# Antibody substitutions at the surface of a family 13 carbohydrate-binding module

The target, a Carbohydrate-Binding Module Family 13 protein from Glomeromycetes: MRSLFFIEAKHSGKVFDVATGSRENGAKIIQYIKKSMDDPTVDNQLWYFNNGAIYNENSDLVIDVSDANIQNDTQIIQYENNPECSDNQRWTYNEHDKTISLKAHPNFVLDVKGSSQDDRAPIILYNKNVTPNQQFILRYINK

The starting antibody Fv: VH: EVQLVQSGAEVKKPGASVKVSCKASGYDILAFNMYWVRQAPGQGLEWIGEISPLDDSTNFNEKFKSRATLTVDTSTSTAYLELSSLRSEDTAVYYCARSPYFKYWGQGTLVTVSS VL: DIQMTQSPSSLSASVGDRVTITCKASQNIRSILAWFQQKPGKAPKGLIYSASKLESGVPSRFSGSGSGTDFTLTISSLQPEDFATYYCQQHYSRVKTFGQGTKVEIK

Predicted starting complex, target first:
Amino acid sequence: MRSLFFIEAKHSGKVFDVATGSRENGAKIIQYIKKSMDDPTVDNQLWYFNNGAIYNENSDLVIDVSDANIQNDTQIIQYENNPECSDNQRWTYNEHDKTISLKAHPNFVLDVKGSSQDDRAPIILYNKNVTPNQQFILRYINK
Amino acid sequence: EVQLVQSGAEVKKPGASVKVSCKASGYDILAFNMYWVRQAPGQGLEWIGEISPLDDSTNFNEKFKSRATLTVDTSTSTAYLELSSLRSEDTAVYYCARSPYFKYWGQGTLVTVSS
Amino acid sequence: DIQMTQSPSSLSASVGDRVTITCKASQNIRSILAWFQQKPGKAPKGLIYSASKLESGVPSRFSGSGSGTDFTLTISSLQPEDFATYYCQQHYSRVKTFGQGTKVEIK
Repeated sequence: MRSLFFIEAKHSGKVFDVATGSRENGAKIIQYIKKSMDDPTVDNQLWYFNNGAIYNENSDLVIDVSDANIQNDTQIIQYENNPECSDNQRWTYNEHDKTISLKAHPNFVLDVKGSSQDDRAPIILYNKNVTPNQQFILRYINK
Repeated sequence: EVQLVQSGAEVKKPGASVKVSCKASGYDILAFNMYWVRQAPGQGLEWIGEISPLDDSTNFNEKFKSRATLTVDTSTSTAYLELSSLRSEDTAVYYCARSPYFKYWGQGTLVTVSS
Repeated sequence: DIQMTQSPSSLSASVGDRVTITCKASQNIRSILAWFQQKPGKAPKGLIYSASKLESGVPSRFSGSGSGTDFTLTISSLQPEDFATYYCQQHYSRVKTFGQGTKVEIK
């Protein structure tokens, strides 16, 4: 039984969401208002760790840096796990500062673009600065 | 199934503008970027730019940046390329294509620029 | 901009031949490269993404390899429907660029 969680942005209180509830490779990850557990579509906002990857409960795809492009402002997407070449799909949750960094590139973290308060703001890759839009609370659920 | 259906062929004079549409179906346009590519007769593929429907952000080939406008109408699931100040060198087939990796392509729109 | 140079620009081959097309990037693009097939009068179709991964529905006679700057598309046994122009494309940079194409013709 895997431990499911929401990924909540500290600055906005919104959570990681796979846009439109898509199950396709390449669908964007955004922030969005948190769904209740009674919502039949809630699984697109639920995640679990497995071997350094962060899986989406709805799609079983992983949090991925688009095109493996390790640069500021790169869109974060879901994509199929690549066991052989996965530098853009392996993450560390840093308990002390609440950042989620690339394991192979610890200077780069998940970031809510522009510190936006809005639904549908993109989740991007950015250089670590530990502002509240780069800090995330993992909200575990009972399931 | 994912489909990208483009508007019909256009004939334009130099100095005019053209607006090519690309209607998406079979998926929600908000989750993916739209690319625009052209191909002059007998030539290779040339990337024009891309747009994100999430925030209307764009990236352009610098060659086109001053003349090209990319927009998306999410209510109609339609992306648009507008190219202004047309020259004969702009005669080409214009394609839309969807992320990731140009996986889906429109059928192309021939734009002919002649005096 | 990252320049993509394909070799050869054209080739003639017979059904059953092994065909190899190369693509060279002007700088390291890791494995962020795709291959496309285009037949006359048609839109391009994706064949390979991430340098080596086949798109769904693409026959196994197609394969891709390489990383960094040097990439290869291979057709292990050419079929009549494979006569087309092939393009590589990098999406490592924000500005995407295509190779100039390789036309595969009937011998």

The site consisted mostly of loops. The heavy chain initially lay along target E24 to K28, with salt bridges from heavy R98 to target E24 and from heavy D55 to target K113. The light chain met target D67 to N69 and Y79. Residues are numbered sequentially along each chain.

All structures and binding outcomes here were predicted from models of the complex, not measured.

## The light-chain edge and heavy CDR1

Light R30→Y ranked higher than the starting design. The arginine in CDR-L1 had only grazed target I70, and the tyrosine made no steady contact, so direct interactions did not explain the gain. Nearby, light Y92 began packing on target N69 while light I32 lost target A68, and across the interface heavy L54 reached target R120. The effect may have been indirect. This became the best design so far.

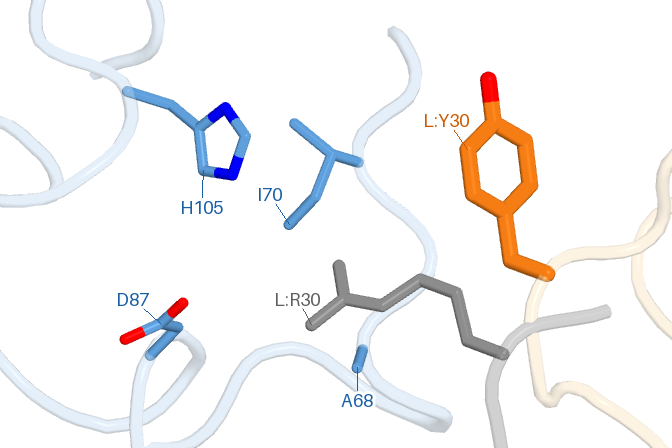
Light R30→Y near target A68, I70, D87 and H105, with the old side chain gray, the new one orange and target residues blue. The close-ups each come from a single predicted structure, whose polar contacts are dashed; the discussion ignores those that don't recur across predictions.

With heavy N33→S + light Y49→F + light Y92→S, predicted affinity decreased sharply. Heavy S33 still hydrogen-bonded to target K28. Light F49, in the framework, stayed against target Y79 but lacked the hydroxyl that had bonded to it. In CDR-L3, light S92 barely reached target N69 and Q71, where tyrosine had supplied packing and backbone hydrogen bonds. The light-chain losses were plausible causes, though neither was tested alone.

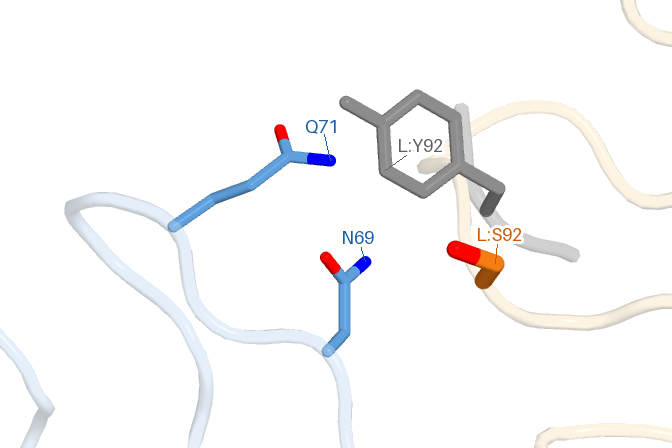
Light Y92→S beside target N69 and Q71.

Heavy P100→V was expected to be a much weaker binder, and its complex could not be modelled with confidence. The proline had rested on target G26. Glycine lets a partner approach closely, and proline restrains the backbone, so a branched valine may have spoiled either the fit or the shape of CDR-H3.

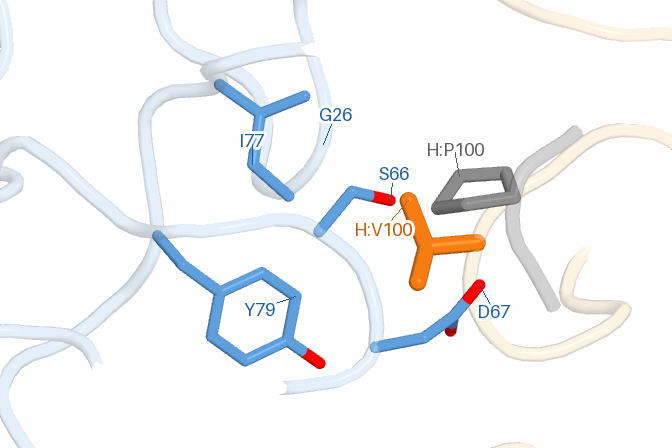
Heavy P100→V among target G26, S66, D67, I77 and Y79.

Heavy L30→V also ranked far lower. The CDR-H1 leucine had brushed target A19, T20, K28 and R120, while the shorter valine brushed only the last two. Heavy L54 lost target R120, and heavy Y101 lost target D67, although heavy P100 gained packing. Such light contact hardly explained so large a drop; perhaps leucine helped position the surrounding loops.

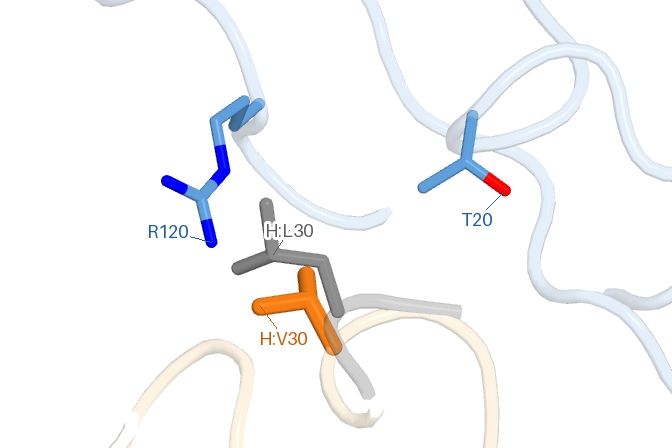
Heavy L30→V near target T20 and R120.

## The heavy-chain loops and their light-chain neighbors

Predicted affinity decreased with heavy S57→K. The CDR-H2 serine had no steady target contact, whereas the lysine sat near target K113, probably creating repulsion in this pose. Hydrogen bonds from heavy Y101 to the target D67 backbone and from light Y49 to target Y79 also disappeared.

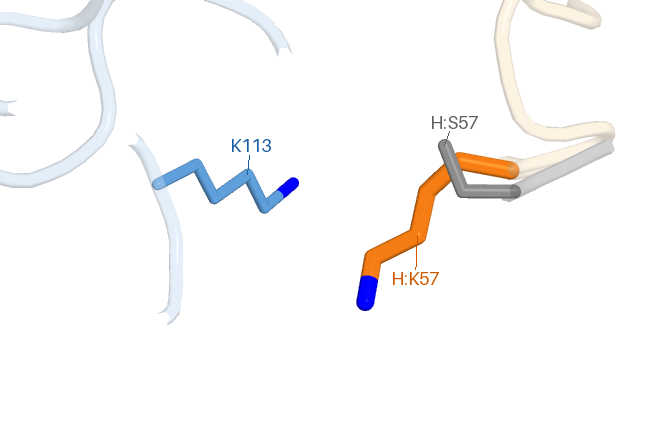
Heavy S57→K near target K113.

Heavy N33→Y + heavy R98→N + light Y49→I ranked far lower and gave no reliable docking arrangement. The original residues had respectively hydrogen-bonded to target K28, formed a salt bridge with target E24, and both packed against and bonded to target Y79. Adding bulk, removing a charge and removing an aromatic ring could each have hurt, but their effects could not be separated.

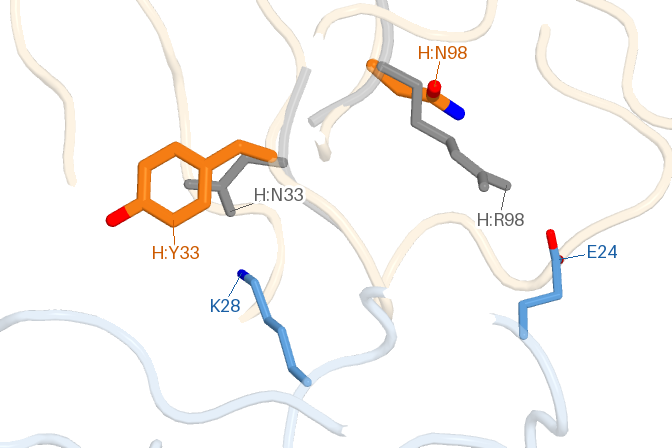
Heavy N33→Y and heavy R98→N with target E24 and K28, the variant overlaid on the earlier design's pose.

A much weaker binder was expected from heavy F32→L + heavy S52→T + light S50→T. Heavy L32 kept the phenylalanine's packing on target E24 and G26 but lost A27. Heavy T52 no longer hydrogen-bonded to target K28, and heavy A31 and N33 lost their bonds to it too. Light position 50 remained marginal near target D67. Loosening around target K28 seemed the likeliest cause, without singling out one substitution.

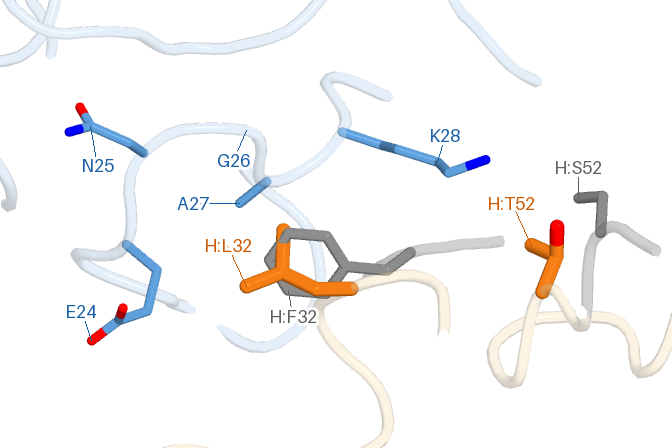
Heavy F32→L and heavy S52→T along target E24, N25, G26, A27 and K28.

Heavy F32→Y alone brought a large decrease in predicted affinity. Phenylalanine had lain against target E24, G26 and A27, but with tyrosine the placement of the antibody became uncertain. The residues differ only by a hydroxyl, suggesting that this spot lacked room or a bonding partner for a polar ring tip.

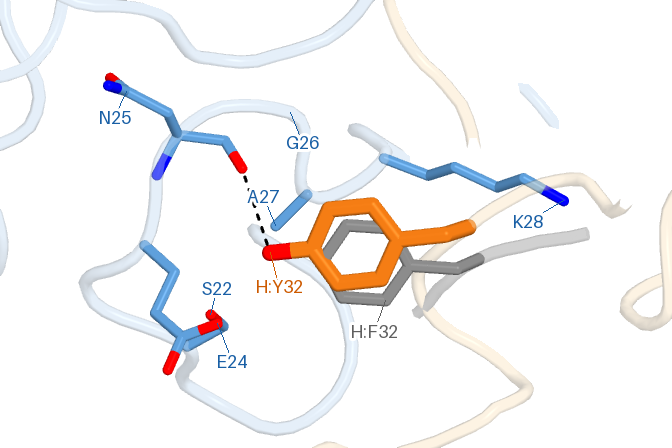
Heavy F32→Y beside target S22 and E24 to K28.

## CDR-H2 and the light-chain loops

Heavy S52→P + light I32→T + light Y92→R ranked lower. Proline could not provide serine's hydrogen bond to target K28. The smaller, more polar light T32 gave up packing on target D67 and N69, and light R92 only skimmed target A68 to Q71. Heavy L54 also came away from target K28, I30 and R120. New hydrogen bonds, including heavy S57 to target K113, apparently did not compensate.

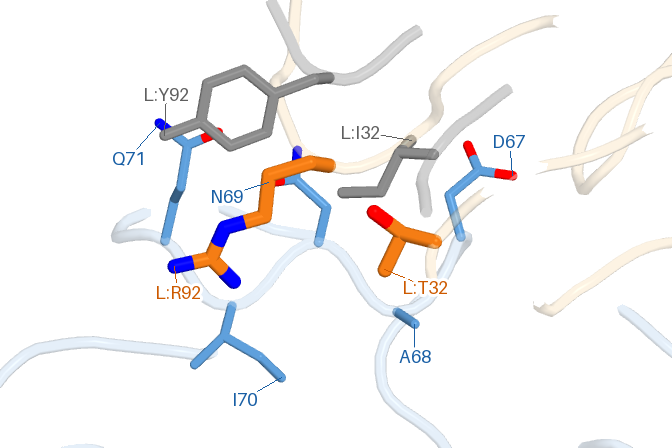
Light Y92→R and light I32→T along target D67 to Q71.

Heavy S57→K + light S31→N + light I32→L was expected to be a much stronger binder. The pose shifted, and heavy K57 now formed a salt bridge with target D73 and a hydrogen bond to its backbone. Light position 31, previously without a steady contact, bonded through asparagine to target N82 and packed on E84. Light L32 lay on target C85, whereas isoleucine had met D67 and N69.

Heavy L54 also gained target P122. There were apparent costs: heavy E50 approached the like-charged target D67, and heavy Y101 lost its hold on that residue. The lysine that had hurt alone now had an acidic partner, suggesting that its value depended on the pose accompanying the light-chain substitutions. All three were carried forward in the new best design so far.

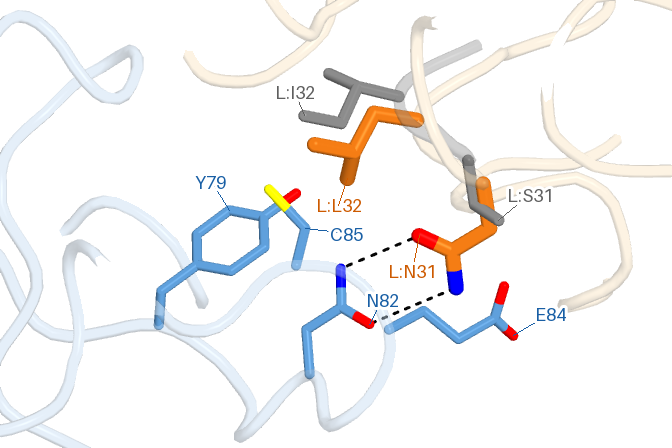
Light I32→L and light S31→N near target Y79, N82, E84 and C85, with the old binder overlaid on the new pose.

From this design, heavy K57→G sharply decreased predicted affinity. Glycine lost both the salt bridge and the backbone hydrogen bond to target D73. This supported a real contribution from lysine in the modelled pose, although glycine's flexibility may have added to the penalty.

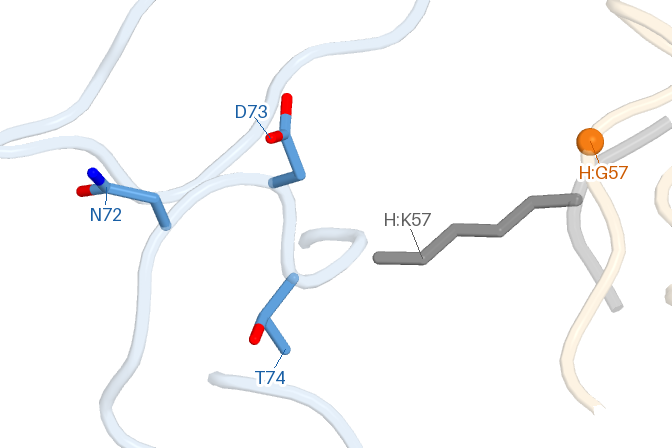
Heavy K57→G near target N72, D73 and T74.

Light K53→R ranked far lower. The CDR-L2 arginine preserved lysine's salt bridge with target E80 and added a hydrogen bond and packing at N82. However, the pose shifted again, separating light Y30 from target C85 and heavy P100 from target N25. The local contacts did not explain the drop; the larger charged group may have displaced a better overall fit.

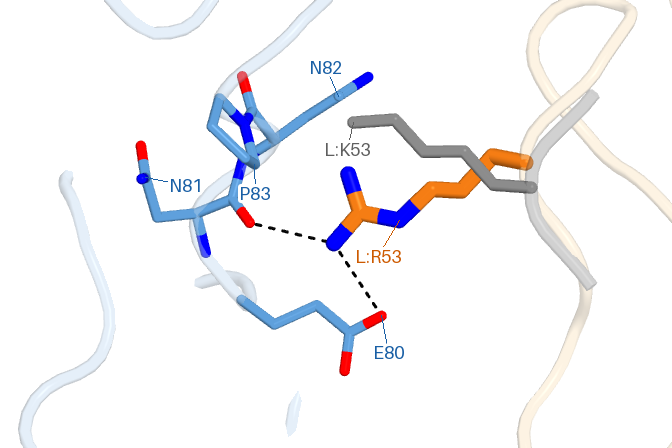
Light K53→R beside target E80, N81, N82 and P83, with the old binder overlaid on the new pose.

## Around target C85 and K28

Light Y30→F left predicted affinity essentially unchanged. Both rings packed on target C85, so the hydroxyl appeared dispensable. Tyrosine was retained.

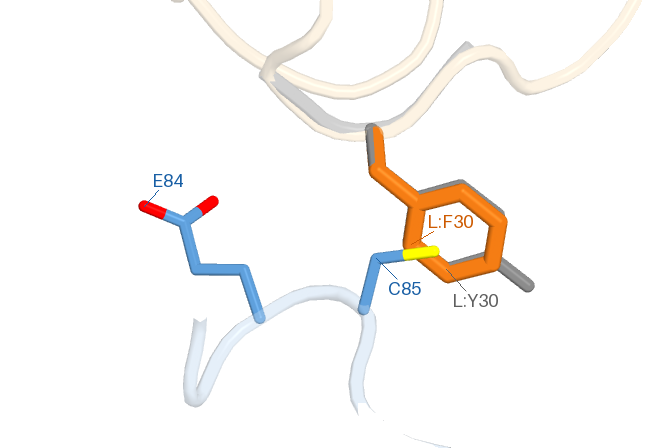
Light Y30→F beside target E84 and C85.

Heavy S52→D was expected to be a weaker binder. Serine's hydrogen bond to target K28 became a salt bridge, and heavy L30 and light R94 gained contacts with target K28 and N69, respectively. These changes looked favorable and did not account for the result. One possibility is that stripping water from a carboxylate cost more than the pairing returned.

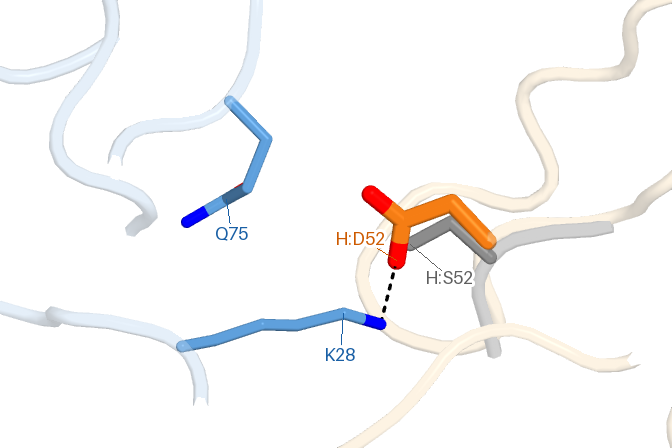
Heavy S52→D near target K28 and Q75.

Light Y92→F ranked about level with the best design so far. In this pose either ring packed on target C85, again suggesting little need for the hydroxyl. The substitution was not kept.

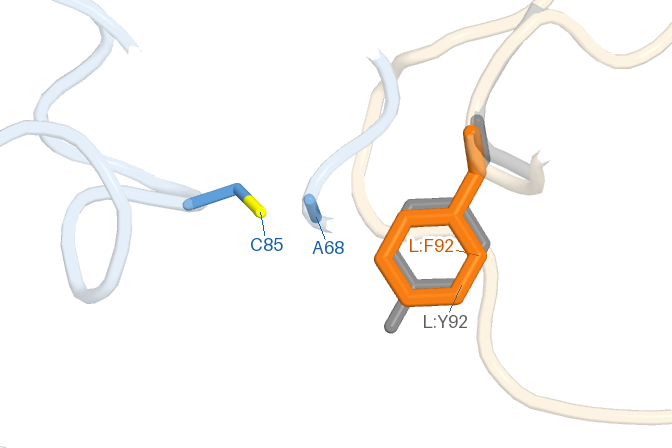
Light Y92→F near target A68 and C85.

## The whole interface

The best design overall carried heavy S57→K + light R30→Y + light S31→N + light I32→L. It ranked far higher than the start, and its interface was predicted with confidence.

Its sequence: VH: EVQLVQSGAEVKKPGASVKVSCKASGYDILAFNMYWVRQAPGQGLEWIGEISPLDDKTNFNEKFKSRATLTVDTSTSTAYLELSSLRSEDTAVYYCARSPYFKYWGQGTLVTVSS VL: DIQMTQSPSSLSASVGDRVTITCKASQNIYNLLAWFQQKPGKAPKGLIYSASKLESGVPSRFSGSGSGTDFTLTISSLQPEDFATYYCQQHYSRVKTFGQGTKVEIK

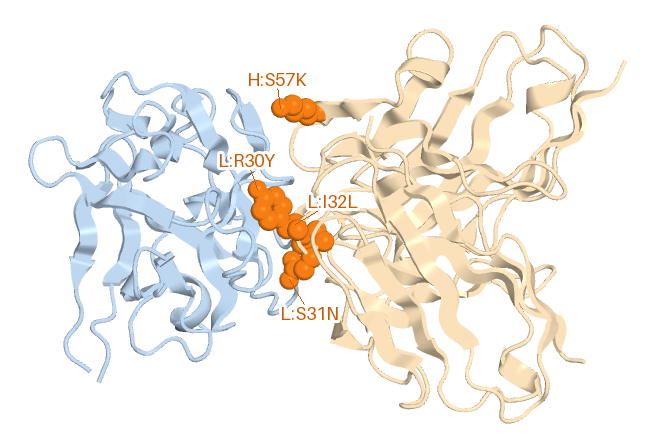
The whole final complex, with the target pale blue, the binder pale orange and side chains that differ from the start shown as orange spheres.

The predictions favored a close nonpolar fit over target E24 to A27, supplied by heavy F32 and P100. Around target K28, they favored small neutral hydrogen-bonding residues, heavy N33 and S52, supported by the backbone of heavy A31. Heavy L30 and L54 provided hydrophobic packing toward target R120, with L54 also covering target I30 and P122.

Complementary charges accompanied this packing in the preferred model: heavy R98 and K103 met target E24, heavy K57 met target D73, light K53 met target E80, light K96 met target D67, and heavy D55 met target K113. On the light-chain side, the model placed N31 against target N82 and E84, and L32 on target C85, flanked by rings at light 30 and 92. Either ring could individually be tyrosine or phenylalanine.

The predictions argued against valine at heavy 30 or 100, tyrosine at heavy 32, aspartate at heavy 52 and arginine at light 53. They favored lysine at heavy 57 only in the pose where it reached target D73, and disfavored it where it merely approached target K113.